Engineer: The target is a DUF2577 domain-containing protein from Eubacteriales, possibly just one domain of it, and the binder is an 83-residue minibinder.

Target: MFLPEIQLSIKNYLETIKLTDYVYGEITSLSPLRIKIDQKLELPDSVIILTSNVIEKKIIVGVEEITINEGLQINDKVILLRVEKGQKFIVLSKVV

Starting design: SLLAAFVRILQYKGDDPEEAKEDAEIVIEGLEDIIEALEDIIEDKDSARDRRLLEVFEIMLKEAEIMLEIIEEAIEAEEAANN

Predicted structure:
């Protein structure tokens, strides 16, 4: 006995809303990358996944190199998405 | 899951761009549906937590759209190289 595809899709969306777990963090090191998400918890590079929103981007216009995104800097505040049962964290964006 | 597909497209390394494209399209469609559902929830009973989740999903949607563009450009480049 199978659920209708529409009911299964709606159930999946509601579960995604309920299970999405975000946290705030602060950049404490760049080489190696370290992000503090709690007063006593610092994430190592190995569990961090970066998005295009937080990666340095430069373009070449003629002979000039122009930075269009500076990337992460020490003390930047970020919002992270906890995924894979807390084993990985996605850096979604800088926040103010 | 949609979150698992999102992780996969973020970790795209150039292997199997057609599969990555399919993942990105699934993520985008799912996020659009989730955002619409969440907007209805907020309209019924507004909460700060749900508004923050909406922002999270909107950021994810923009990222997935960027990844789809990158993947599609890679597919076009491969097709041009094979011609």
């Amino acid at each position: 006995m199978f659920l209708p595809e529409i009911q299964l899709s709606i159930k999946n969306y509601l579960e995604t809303i309920k299970l999405t777990d975000y946290v705030y963090g602060e950049i404490t090191s760049l080489s190696p990358l370290r992000i503090k998400i709690d007063q006593k918890l610092e994430l190592p590079d190995s569990v961090i996944i970066l998005t295009s929103n937080v990666i340095e981007k430069k373009i070449i216009v003629g002979v000039e190199e122009i930075t269009i995104n500076e990337g992460l800097q020490i003390n930047d505040k970020v919002i992270l998405l906890r995924v894979e049962k807390g084993q990985k964290f996605i850096v979604l964006s800088k926040v103010v | 899951s949609l979150l698992a597909a999102f992780v996969r497209i973020l970790q795209y390394k150039g292997d199997d761009p057609e599969e990555a494209k399919e993942d990105a399209e699934i993520v985008i469609e799912g996020l659009e549906d989730i955002i619409e559902a969440l907007e209805d929830i907020i309209e019924d009973k507004d909460s700060a937590r749900d508004r923050r989740l909406l922002e999270v999903f909107e950021i994810m949607l923009k990222e997935a759209e960027i990844m789809l563009e990158i993947i599609e450009e890679a597919i076009e480049a491969e097709e041009a190289a094979n011609n």

How does it sit?

Analyst: On three helices. From the first, Phe6, Val7 and Leu10 cover target strand residues, including Ile49, Val83 and Ile90. From the second, Asp33, Ile34 and Leu38 meet the target's helix around Tyr13 and Ile17. The third runs from the target's Ile17 across Tyr22 and Leu92 to Ser52. All structures and binding outcomes here are computed predictions, not measurements.

Engineer: Say we engineer Q11E/R49L into the binder. Gain, loss, or no real change?

Analyst: A large predicted loss. Gln11 in helix 1 only grazes the target's Ile49, and Arg49 in helix 3 its Tyr22, yet the mutant has no reliable pose. Such faint contacts don't explain the result.

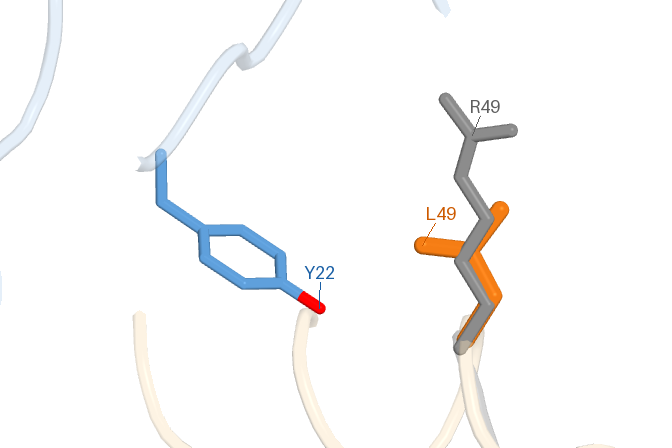
R49L near target Tyr22, overlaid on the earlier pose, with the old side chain gray, the new one orange and target residues blue. These views use one predicted model apiece and draw its polar contacts as dashes; the description keeps to bonds found in a majority of the models.

Engineer: Is V56I likely to gain or lose affinity?

Analyst: Likely to gain. In helix 3, Ile56 keeps valine's contacts with the target's Tyr22 and Leu92 and adds Ile79, so the extra carbon probably fills hydrophobic space. The binder's Arg49 also gains a hydrogen bond to the target's Ile17 backbone. This is now the best design so far, and we build on it.

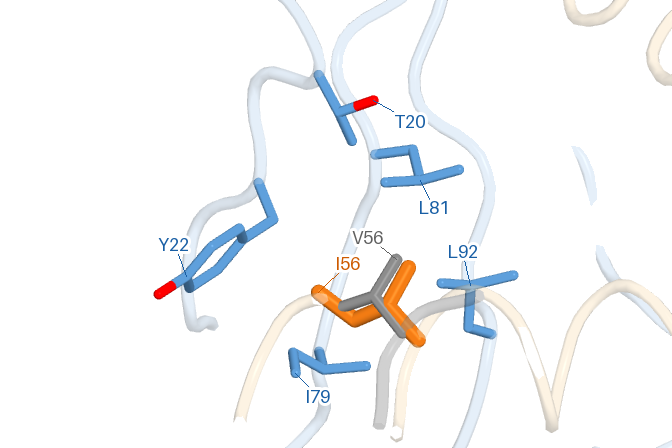
V56I among target Thr20, Tyr22, Ile79, Leu81 and Leu92.

Engineer: Does L53D improve binding?

Analyst: No, a predicted regression. Leu53 in helix 3 lies against the target's Ile17, Thr20 and Tyr22, while aspartate keeps only Thr20. The pose shifts, and the binder's Asp33 lets go of target Tyr13. A short, charged side chain seems ill suited to this largely nonpolar patch.

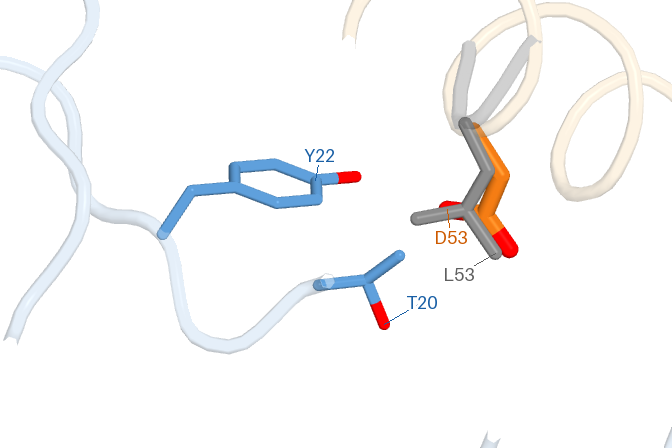
L53D by target Thr20 and Tyr22, with the old binder overlaid on the new pose.

Engineer: Pick the word for V7F/L53F: stronger or weaker?

Analyst: Much weaker in the prediction, with no dependable pose. Val7 rests on the target's Val83, and Leu53 on the patch just described. Both stay hydrophobic, so bulk may be the problem, though either ring could be responsible.

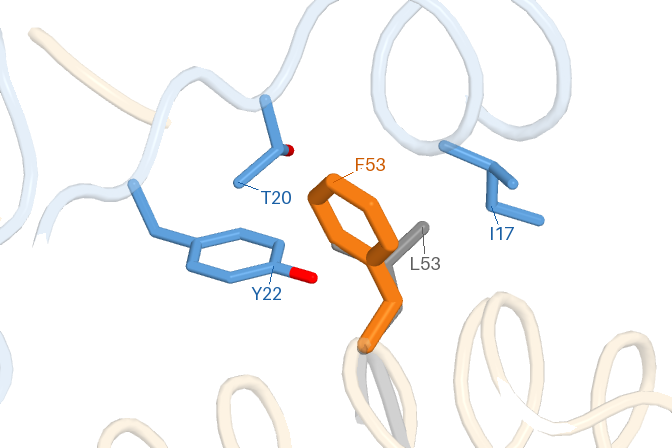
L53F overlaid on the earlier pose, near target Ile17, Thr20 and Tyr22.

Engineer: If I drop D40N/I66Y from the panel, do I miss a better binder?

Analyst: Yes, keep it; it is predicted to bind better. Position 40 in helix 2 has no lasting target contact either way. In helix 3, Ile66 only brushes the target's loop residue Ser52, whereas tyrosine packs against it. The broader ring is a plausible cause, but removing a charge at 40 could also matter. Both mutations carry forward.

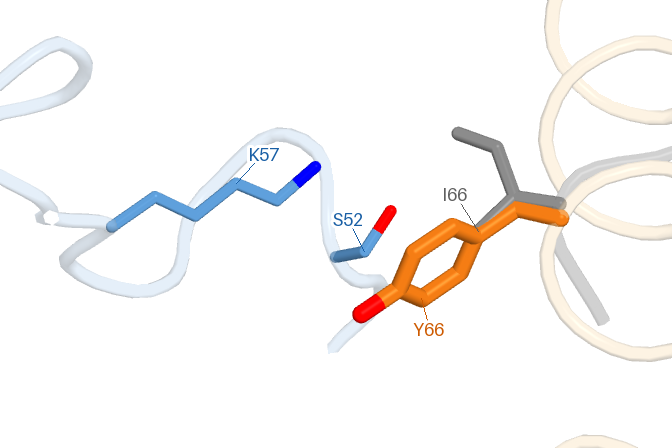
I66Y with target Ser52 and Lys57.

Engineer: Does binding survive L38F/R49Y/D50N intact?

Analyst: No, it weakens in the model. Phe38 adds the target's Tyr13 to leucine's contact with Ile17, but the binder's Asp33 loses Tyr13. Arg49 by now hydrogen-bonds to the target backbone at Ile17, Lys18 and Thr20, while tyrosine merely skims Tyr22. Asn50 gives up a faint touch on Ile17. Losing arginine's bonds may be the main cost, though it isn't isolated.

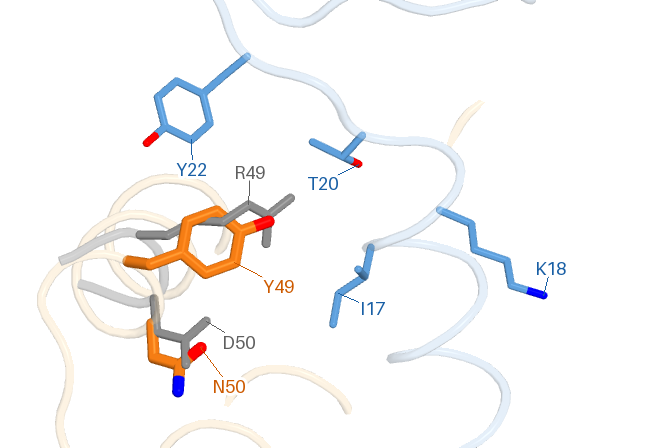
R49Y and D50N near target Ile17, Lys18, Thr20 and Tyr22.

Engineer: Say we introduce D50Y/I59L. Gain, loss, or no real change?

Analyst: A large computed loss. In helix 3, Tyr50 trades that touch on Ile17 for a hydrogen bond to the target's Glu15, and position 59 moves from target Leu92 to Ser93. The pose shifts, and helix 2 loses contacts with Tyr13 and Thr16, which may outweigh the new bond.

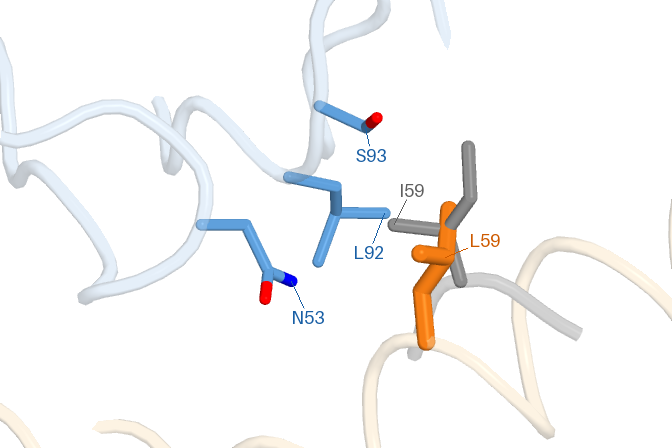
I59L near target Asn53, Leu92 and Ser93.

Engineer: Is R52M/E55Y/I59L likely to gain or lose affinity?

Analyst: Likely to gain. All three lie in helix 3, facing target strands. Met52 gives up arginine's hydrogen bond to Tyr24 but keeps Tyr22 and adds Ile79, a natural partner for a flexible nonpolar chain. Tyr55 hydrogen-bonds to Ser93, where glutamate had no steady partner. Leu59 holds Leu92 and adds Ser93, suggesting that the previous loss owed more to Tyr50. The credit can't be divided, and all three join the best design so far.

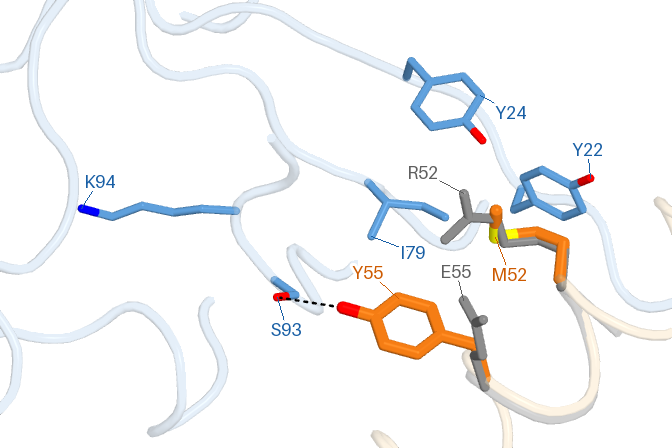
R52M and E55Y with target Tyr22, Tyr24, Ile79, Ser93 and Lys94.

Engineer: Is D33L/L53Q an improvement?

Analyst: No, the model shows a regression. Leucine can't make Asp33's hydrogen bond to the target's Tyr13 and meets its Phe2 instead. Polar Gln53 leaves the target's Ile17, Thr20 and Tyr22 for Leu19. The binder's Ile34 and Leu38 also lose Ile17, so the hold on the target's helix appears to loosen.

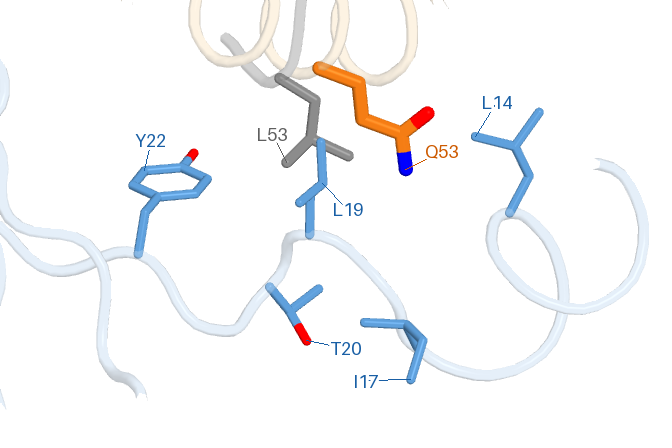
L53Q near target Leu14, Ile17, Leu19, Thr20 and Tyr22.

Engineer: F6Y/D33E/L53P: stronger or weaker?

Analyst: Weaker, by prediction. Tyr6 sits on the target's Ile90 as phenylalanine does, but neither Glu33 nor Pro53 keeps a steady target contact. Glutamate may be too long for the bond to Tyr13, and proline, lacking a backbone NH, could disturb helix 3.

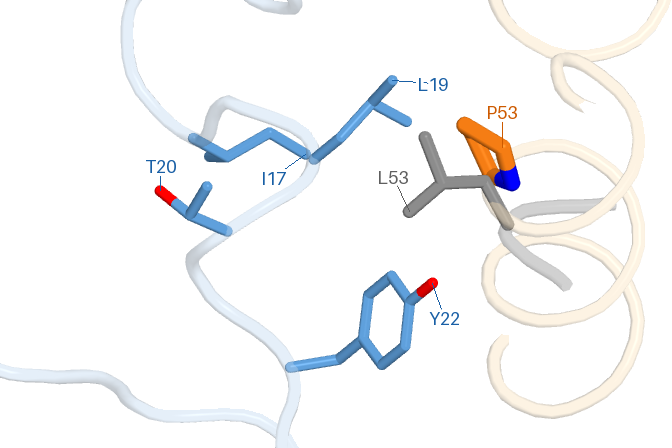
L53P near target Ile17, Leu19, Thr20 and Tyr22.

Engineer: Would dropping M52Q mean missing a better binder?

Analyst: No, drop it; predicted binding declines. Glutamine keeps the target's Tyr22 but loses Ile79, and helix 2 loses contacts too. The two side chains are similar in size, so methionine's nonpolar character probably matters.

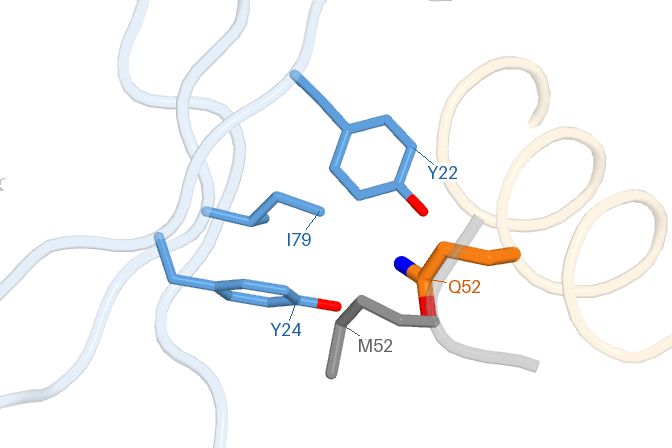
M52Q with target Tyr22, Tyr24 and Ile79.

Engineer: Does binding survive L59Y intact?

Analyst: No, it is expected to weaken sharply. Tyrosine keeps the target's Leu92 and Ser93 and adds its Asn53, so the contacts don't explain the drop. Perhaps the ring fits awkwardly where leucine sits easily.

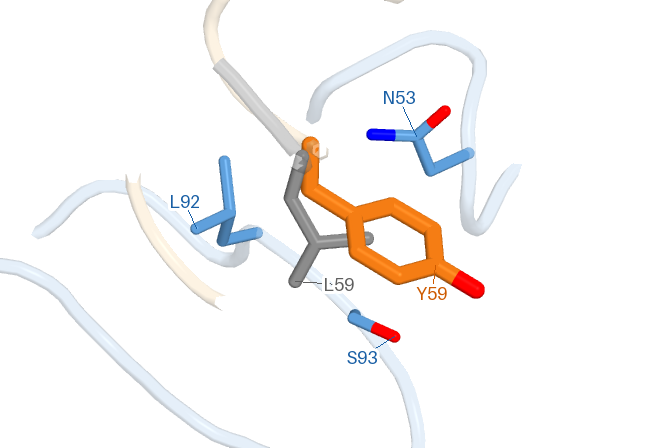
L59Y with target Asn53, Leu92 and Ser93.

Engineer: Say we make L10N/D33I/M60L. Gain, loss, or no real change?

Analyst: A heavy predicted loss, with no trustworthy pose. Leu10 covers the target's Ile49, Thr51 and Ile90, a poor setting for polar asparagine. Isoleucine can't supply Asp33's bond to Tyr13, and branched leucine may not reach the target's Leu81 as Met60 does. Any of these could contribute.

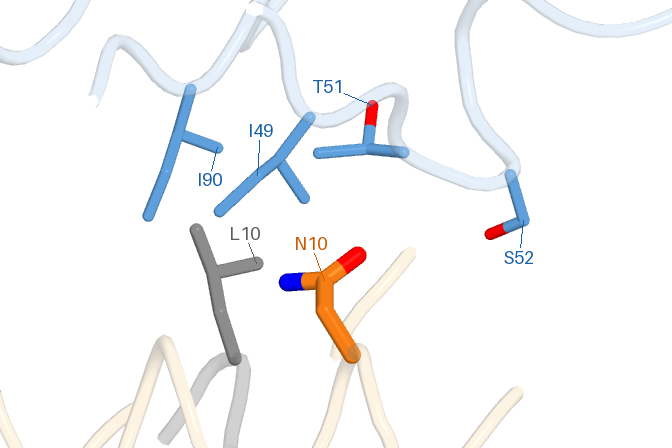
L10N near target Ile49, Thr51, Ser52 and Ile90.

Engineer: Is I34R/L59D likely to gain or lose affinity?

Analyst: Likely to lose a great deal, and no convincing pose emerges. Ile34 nestles against the target's Tyr13, Thr16 and Ile17, and Leu59 against Leu92 and Ser93. Both mutations put charge into hydrophobic packing, where shedding water would presumably be costly.

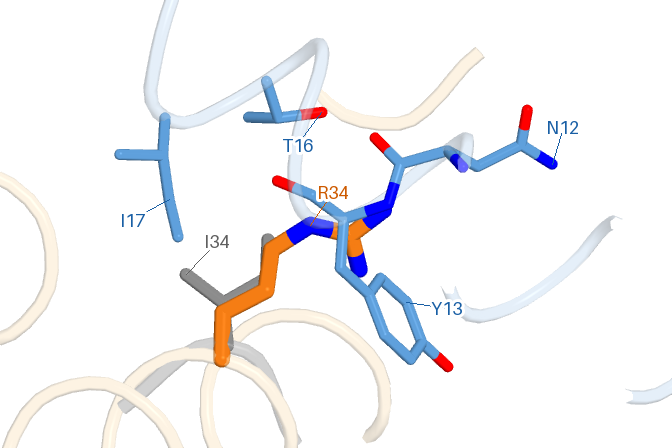
I34R overlaid on the earlier pose, near target Asn12, Tyr13, Thr16 and Ile17.

Engineer: Does F6I/R49N improve binding?

Analyst: No, a computed regression, and the binder sits differently. Position 6 leaves the target's Ile90 and only brushes its Leu14. Asn49 hydrogen-bonds to the target's Asp21 in place of arginine's backbone bonds. Both side chains are shorter and may lack the reach to hold the earlier pose.

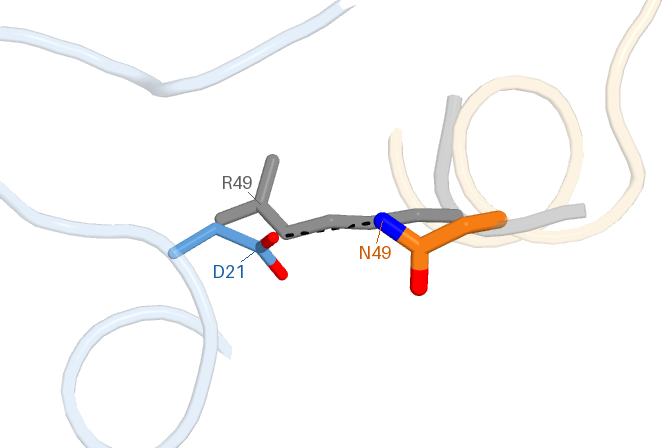
R49N by target Asp21, with the old binder overlaid on the new pose.

Engineer: D33S/L38E/E63K: stronger or weaker?

Analyst: Far weaker in the model, which finds no reliable pose. Glu63 in helix 3 packs against the target's Thr51 and Ser52 and hydrogen-bonds to that serine's side chain and backbone; lysine can't accept such bonds. Ser33 may fall short of Tyr13, and Glu38 brings charge to where leucine meets Ile17. Their effects can't be separated.

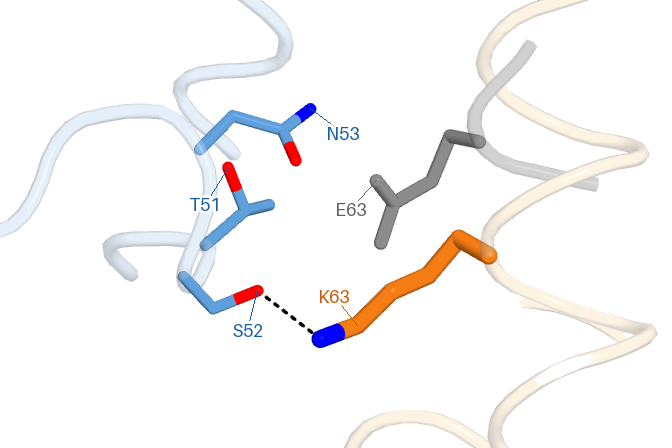
E63K near target Thr51, Ser52 and Asn53.

Engineer: If I leave out F57Y, do I miss a better binder?

Analyst: Yes, keep it; predicted binding improves. Phe57 in helix 3 lies against the target's Thr16, Ile17 and Thr20. Tyrosine keeps only Thr20 but hydrogen-bonds to it. The binder's Leu10 loses Thr51, and its Arg49 and Leu53 lose Ile17, so the hydroxyl's bond seems worth more than the contacts surrendered. This becomes the best design so far.

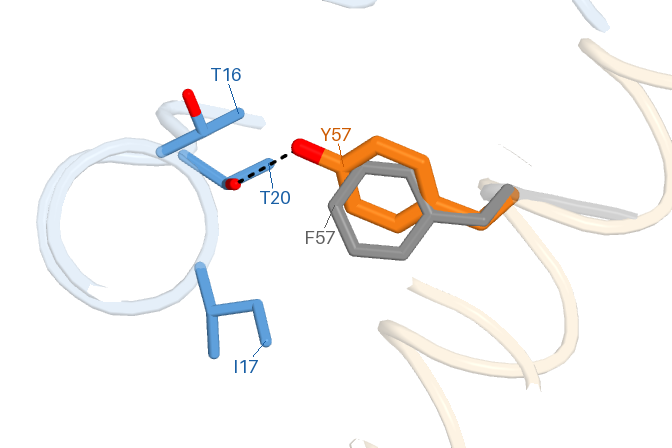
F57Y with target Thr16, Ile17 and Thr20.

Engineer: Does binding survive V7R intact?

Analyst: No, it weakens greatly in the prediction. Arginine leaves the target's Val83 for Ile49 and a salt bridge with Glu84. Helix 1 picks up other contacts, but the binder's Asp33 and Ile34 both lose Tyr13. The salt bridge apparently can't pay for disturbing the fit.

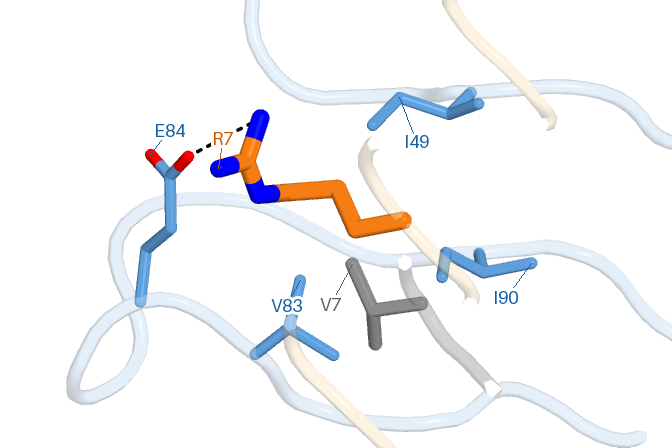
V7R with target Ile49, Val83, Glu84 and Ile90.

Engineer: Say we put in L2M/F6E/L53Q. Gain, loss, or no real change?

Analyst: A large predicted loss, without a credible pose. Leu2 in helix 1 has no steady target contact. Glu6 replaces a ring on the target's Ile90 with a charge, and Gln53 puts an amide where leucine meets Thr20 and Tyr22. Those two are the likelier causes.

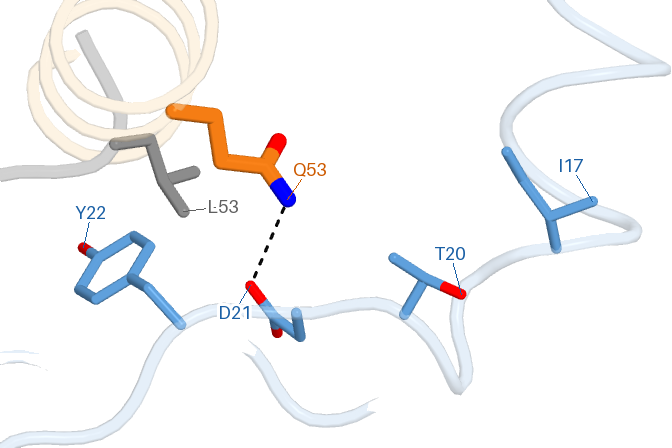
L53Q near target Ile17, Thr20, Asp21 and Tyr22.

Engineer: Which design comes out best overall?

Analyst: The one carrying D40N/R52M/E55Y/V56I/F57Y/I59L/I66Y. It is predicted to bind far better than the start, with a confidently modelled interface.

Final design: SLLAAFVRILQYKGDDPEEAKEDAEIVIEGLEDIIEALENIIEDKDSARDRMLLYIYELMLKEAEYMLEIIEEAIEAEEAANN

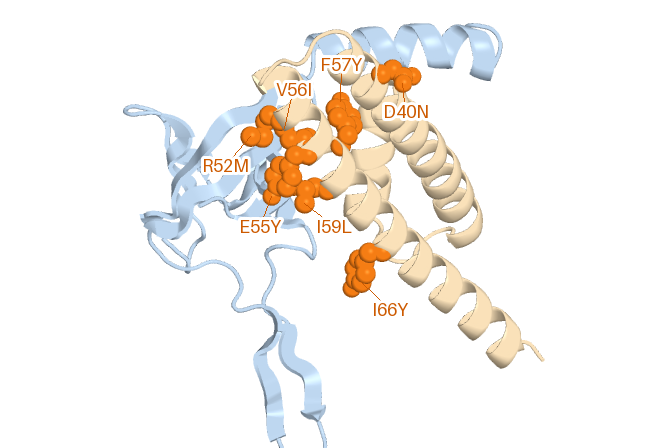
The whole final complex, with the target pale blue, the binder pale orange and side chains that differ from the start as orange spheres.

Engineer: So what does this target want from a binder?

Analyst: The predictions favor moderately sized nonpolar side chains over its strands: the binder's Met52, Leu53, Ile56, Leu59 and Met60 across Tyr22, Ile79, Leu81 and Leu92, and its Phe6, Val7 and Leu10 over Ile49, Val83 and Ile90. Ile34 and Leu38 do the same job on the target's helix.

Around that packing, they favor well-placed hydrogen bonds from binder to target: Asp33 to Tyr13, Arg49 to the Thr20 backbone, Tyr55 to Ser93, Tyr57 to Thr20 and Glu63 to Ser52, where Tyr66 also packs. Only Ile56 and Tyr57 show gains as single mutations; the other gains come in combinations.

They disfavor charged or amide side chains in the hydrophobic contacts, as at binder positions 7, 52 and 53, and tyrosine at 59. Every mutant that replaces Leu53, Asp33 or Arg49 fares worse, though the last two never change alone. Above all, avoid adding a local contact at the expense of helix 2's hold on the target's helix, which slips in many of the weaker mutants.